# Designing a minibinder against an AsnC family regulator

Our target was an AsnC family transcriptional regulator from Aurantimonadaceae: MPPGRIKLDDRDIKILTILQSEGRIPKATLAERVNLSPTPCWERLNRLEEAGIIEGYGAMIAESTYGPLTVLFVMMEIESHRTEDFAAFEAAIRDVPEIVECFSVSGGFDYLCKFVTRDLASYQAIIDKLLSNGAGVKRYFSYPVMTSIKKAPIPIQMIADTAR

We began with this 72-residue minibinder: EKLVVLAWLVEGDKVTVFVMDEKGEEKSLSFDKSDLKKLSDKDIYYVDVDGHKIIVSMSKSGNVAIIEVEKQ

A model of the two together, with the target as the first chain:
Amino acid sequence: MPPGRIKLDDRDIKILTILQSEGRIPKATLAERVNLSPTPCWERLNRLEEAGIIEGYGAMIAESTYGPLTVLFVMMEIESHRTEDFAAFEAAIRDVPEIVECFSVSGGFDYLCKFVTRDLASYQAIIDKLLSNGAGVKRYFSYPVMTSIKKAPIPIQMIADTAR
Amino acid sequence: EKLVVLAWLVEGDKVTVFVMDEKGEEKSLSFDKSDLKKLSDKDIYYVDVDGHKIIVSMSKSGNVAIIEVEKQ
């Protein structure tokens, strides 16, 4: 039996949209905004959480909290493309808190990673550890971030609208 | 005098630095790690390339970061 996709109605989408920016919204206030009494709203919320559609909650912390940070995007190509070499490299990535995003990408490079560090020396130390972990980095392209222009959540309302 | 460092690419011993001048024109400068000359005890190096001085931080394992590019 194939798992069916959970169907999201307009109120489910509105709940998700609100929570993406107001994760601490009181339950009664959320219910009012989506035109539900508290109990049905709570039941929808529980269903969204149990289905894994809401993966979690967290605070967004200002990057400037401790002064300017060093942010880089780095494209990396590893020397060996065996399955175990990809797995080992990816495991090493997961163990580095300063690598806040990492994507397997198509094209001439294997990975695109976002580094957030205190300074350039810290960035180099992390790269040194990655280079020394046996998978071998054939080449890497480092792009220092000059200015952060936009960071936004998944546009769930817009995506839901175009799926109609 | 000081150019904006856009990016750098490391391929073995070869390093290519992408910069933007004051007129907004992009160009690249390339050097080999073996041409780097020590500037300080703190793993800071330099190289002169096409009328530019490039200040480089290089670790013992050969990882580089571009600190500054200055047109001479």

Every judgment about binding here came from a prediction, as did every structure, and nothing was measured.

Let us look at the site, where a target strand spanning K138 to P144 lay beside a helix carrying L120, Q124 and D128. The binder's first strand paired with that target strand through backbone hydrogen bonds from W8 to S142 and from V10 to Y140. Binder residues between S57 and A65 met the helix. Throughout, residues numbered above 100 are the target's, and the rest are the binder's unless I say otherwise. Each candidate was built on the best design so far, which I call the parent sequence.

## 1. A7P

Our first candidate, A7P, ranked worse than the parent sequence. In the binder's first strand, alanine had rested against target F141 and Y143, and with proline no reliable placement of the binder emerged. Proline restricts the backbone and lacks an amide hydrogen, so it may have disturbed the strand.

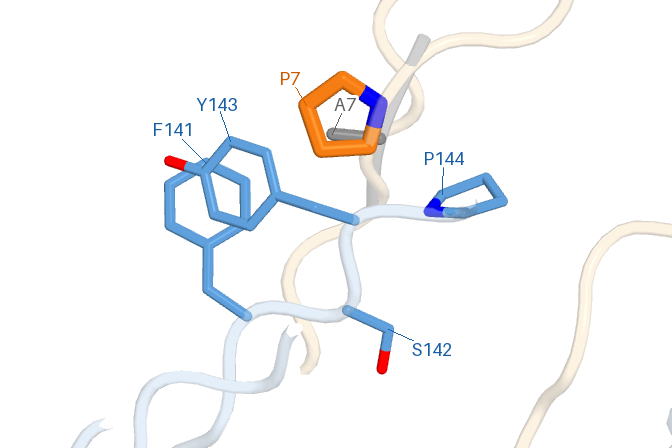
A7P with target F141, S142, Y143 and P144, showing the old side chain in gray, the new in orange and the target's residues in blue. Here and below, any dashes link polar atoms that lie close in one sampled model; the text follows the consensus of the predictions, so the two can differ.

## 2. A7I and N63Q

Combining A7I with N63Q was strongly disfavored by the calculation. Loop residue N63 had hydrogen-bonded to target Q124 and Y140 and touched I127. Both substitutions added bulk, which might have crowded the interface, but the modelled complex was too uncertain to read, and neither could be blamed alone.

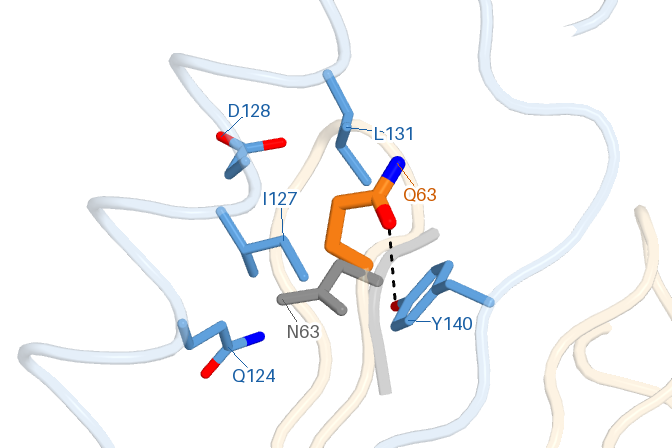
N63Q with target Q124, I127, D128, L131 and Y140.

## 3. S57Y

With S57Y the ranking hardly moved, so the parent sequence stayed. In the fifth strand, serine had hydrogen-bonded to target Q124, whereas tyrosine lay against L120, A121 and Q124. The added packing may simply have offset the lost polar contacts.

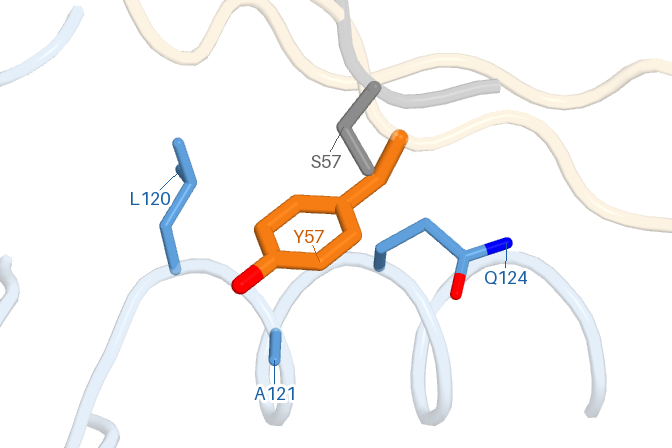
S57Y beside target L120, A121 and Q124.

## 4. E11D

E11D was predicted to be tolerated, without gain, and was not kept. The first-strand glutamate had formed a salt bridge with target R139. The shorter aspartate still touched R139 but lost the bridge, while binder N63 picked up contacts with D128. That bridge seemed dispensable.

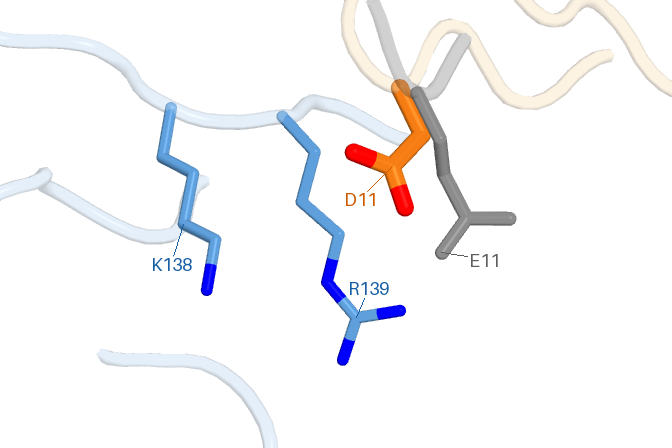
E11D beside target K138 and R139.

## 5. S61N and A65Y

The calculation favored S61N with A65Y, and this candidate became the parent sequence. At loop position 61, a hydrogen bond to target D128 gave way to packing. In the sixth strand, alanine had touched L120 and Q124, while tyrosine reached target L72, L120 and Y123. Binder I67 also met L120, and the E11 salt bridge disappeared. An aromatic ring covering a hydrophobic patch is a plausible explanation, although the substitutions were never tested apart.

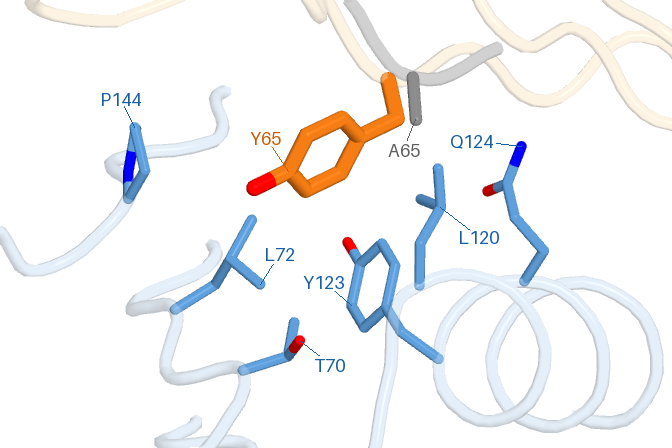
A65Y among target T70, L72, L120, Y123, Q124 and P144.

## 6. E11R

Reversing a charge with E11R was predicted to be damaging. Like glutamate, arginine leaned on target R139, but it also brought a positive charge close to K138. Repulsion from this basic stretch was the likely cost.

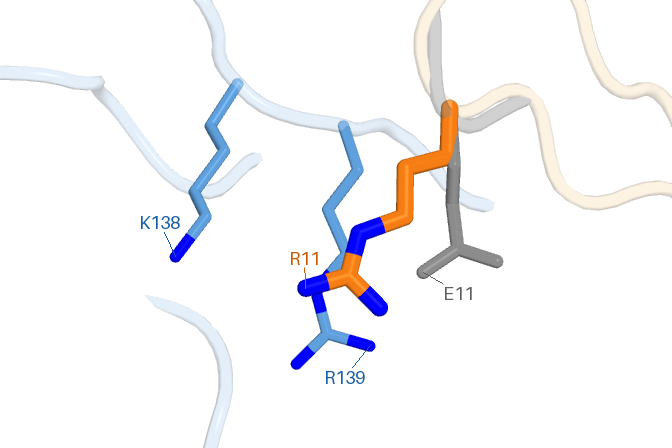
E11R near target K138 and R139.

## 7. V4A and E11D

V4A together with E11D ranked level with the parent sequence, and neither was carried forward. Loop residue V4 had only grazed target M146, and alanine made no lasting contact. Aspartate preserved the negative charge against R139, so apparently little of value was lost.

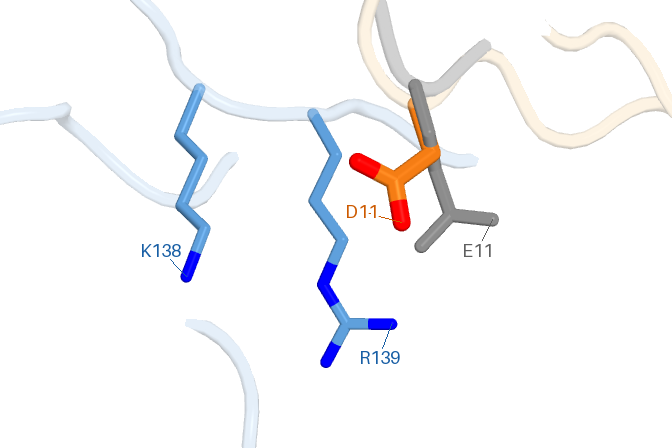
E11D with target K138 and R139.

## 8. I66H

I66H ranked better and entered the parent sequence. This sixth-strand isoleucine had made no consistent contact with the target, whereas histidine settled against L120. Elsewhere, hydrogen bonds appeared from W8 to S142 and from N61 to S132, and the E11 salt bridge returned, while S57 and N63 lost hydrogen bonds to Q124. The benefit may have come from the new contact or from this wider adjustment.

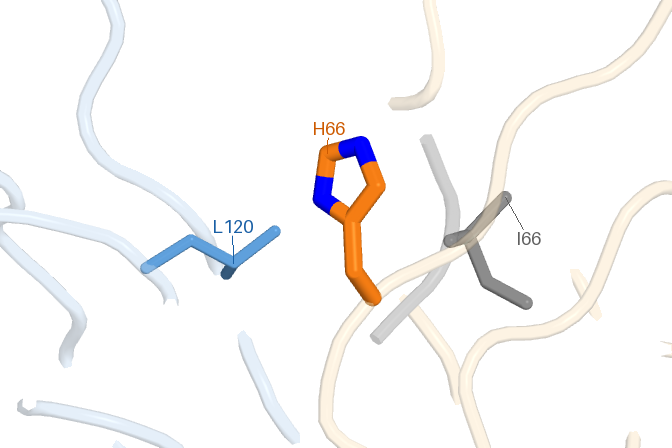
I66H next to target L120.

## 9. L9P

L9P was predicted to be severely damaging. Leucine had reached from the first strand to target F109 and F141, and proline retained only F141. Binder A7 and F18 also lost touch with F141, and the E11 salt bridge broke. Such widespread losses suggest that proline distorted the pairing strand.

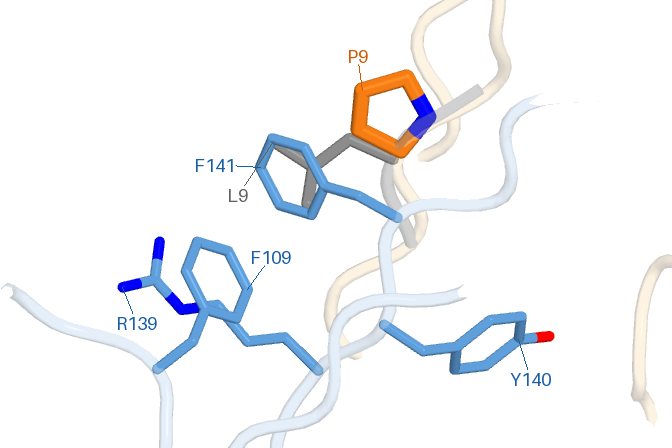
L9P with target F109, R139, Y140 and F141.

## 10. L9F and S59N

The candidate carrying L9F and S59N ranked far worse. Phenylalanine kept leucine's partners and added target R139, while the salt bridge from E11 to that arginine vanished. In the loop, asparagine kept serine's hydrogen bond to D128 and touched Q124, but N61 lost its bond to S132. Extra bulk at either position could have been responsible.

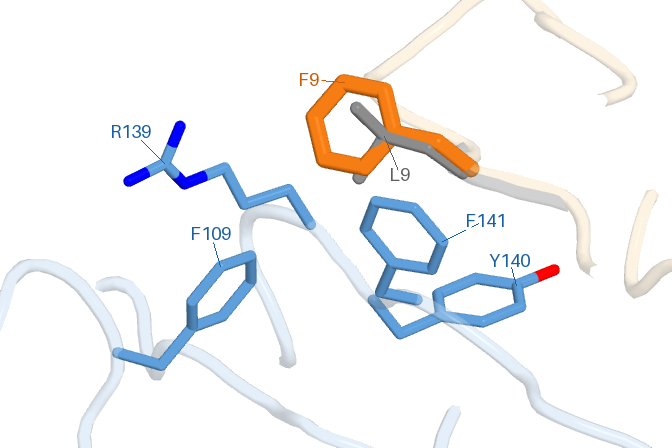
L9F with target F109, R139, Y140 and F141.

## 11. E11D

On the current parent sequence, E11D was again neutral in the calculation, and glutamate stayed. Aspartate touched target R139 without the salt bridge. Set beside the arginine result, this suggests that the sign of the charge mattered more than the length of the side chain.

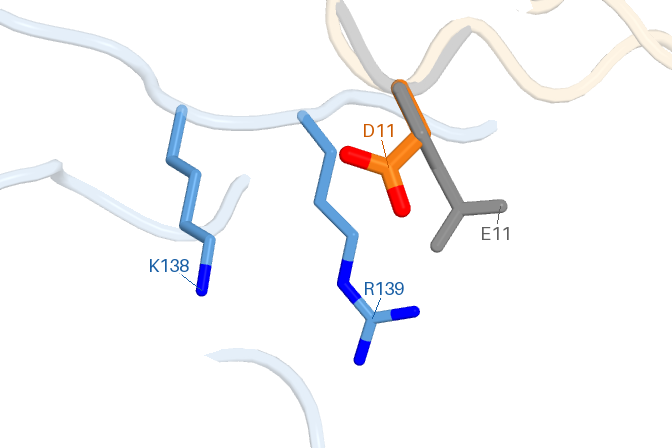
E11D alongside target K138 and R139.

## 12. S59R

S59R was heavily disfavored. Serine's hydrogen bond to target D128 became a salt bridge, and arginine also lay against Q124, while N61 lost its bond to S132. These contacts do not readily explain so large a fall, though the loop may have had little room for a long side chain here.

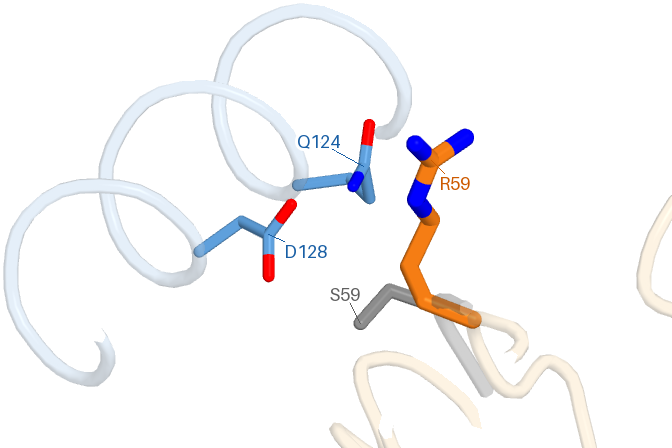
S59R beside target Q124 and D128.

## 13. V10Y

V10Y ranked much worse than the parent sequence. Like valine, tyrosine rested on target Y140 and kept the backbone hydrogen bond joining the strands. With that pairing intact, the contacts left the drop unexplained.

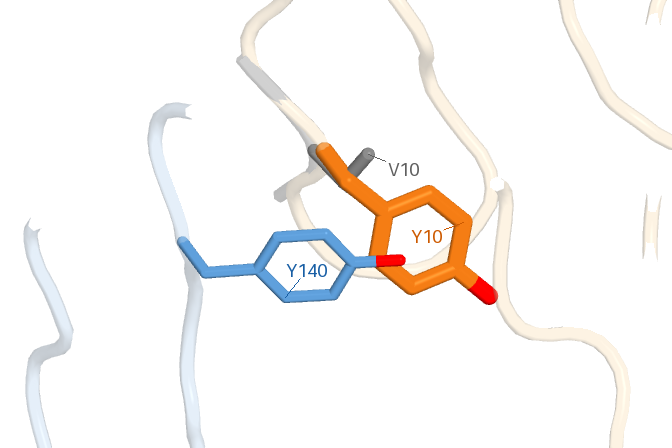
V10Y next to target Y140.

## 14. N63F

N63F was predicted to be advantageous and was carried forward. The loop asparagine had hydrogen-bonded to target D128 and touched L131, whereas phenylalanine nestled against I127, L131 and Y140. Binder D43 also gained a hydrogen bond to Q124, and N61 lost its bond to S132. The largely hydrophobic surface between the target's helix and strand probably suited a ring better than an amide.

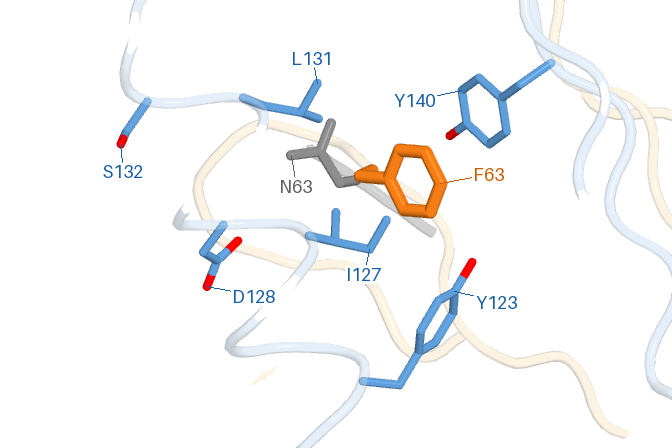
N63F among target Y123, I127, D128, L131, S132 and Y140.

## 15. F63M

The calculation disfavored F63M, so phenylalanine remained. Methionine reached the same target residues, I127, L131 and Y140. I infer that hydrophobicity was only part of the story, and that a flat, rigid ring fitted better than a flexible chain.

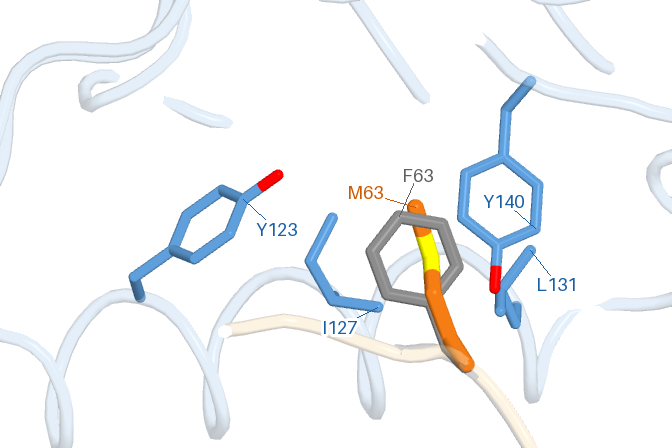
F63M among target Y123, I127, L131 and Y140.

## 16. V64P

V64P ranked better and was kept. The backbone hydrogen bond to target Y140 survived, as proline can still accept one through its carbonyl. Binder L9 gained contact with F109, and S59 with Q124 and D128, while F63 left I127 and both D43 and Y65 lost hydrogen bonds to Q124. Proline may have stiffened this loop in a shape that suited the site.

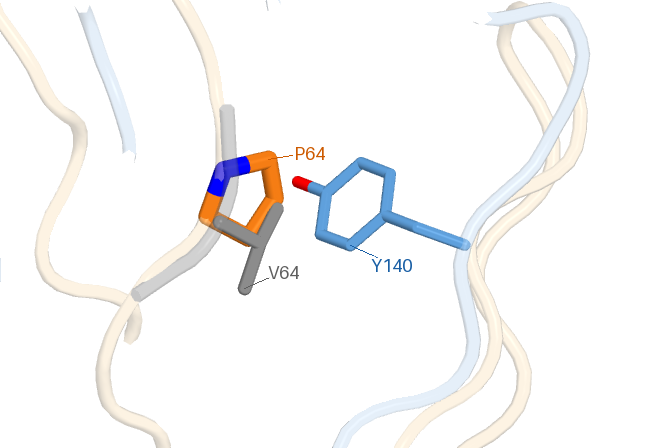
V64P next to target Y140.

## What this target wants from a binder

The best design carried S61N, N63F, V64P, A65Y and I66H, and ranked far better than the start, with a confidently predicted interface. Here is its sequence: EKLVVLAWLVEGDKVTVFVMDEKGEEKSLSFDKSDLKKLSDKDIYYVDVDGHKIIVSMSKNGFPYHIEVEKQ

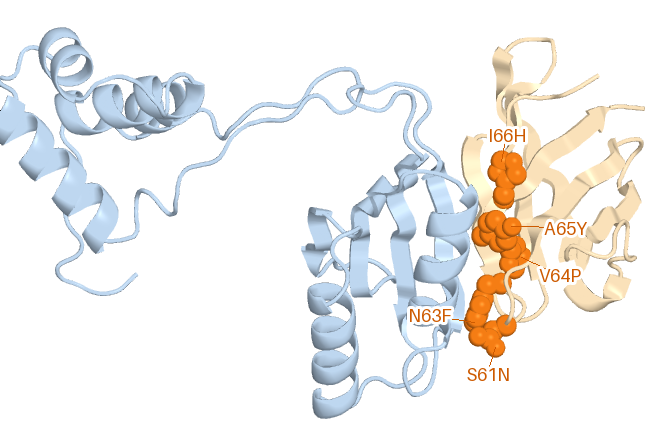
The whole final complex, with the target in pale blue, the binder in pale orange and side chains that differ from the start as orange spheres.

So what did the predictions favor? The foundation was a binder strand paired with target Y140 and S142 through V10 and W8, with A7, L9 and F18 gathered around target F141. Alanine at 7, leucine at 9 and valine at 10 were never bettered, and position 11 accepted either acidic side chain near K138 and R139.

Along the helix, the predictions favored a small polar serine at 59 facing D128, an aromatic ring at 63 against L131 and Y140, proline at 64, and histidine at 66 against L120. Asparagine at 61 by D128 and tyrosine at 65 by Y123 were favored as a pair.

They argued against proline at 7 or 9 in the pairing strand, tyrosine at 10, and arginine at 11 or 59, even when that last substitution offered a new salt bridge.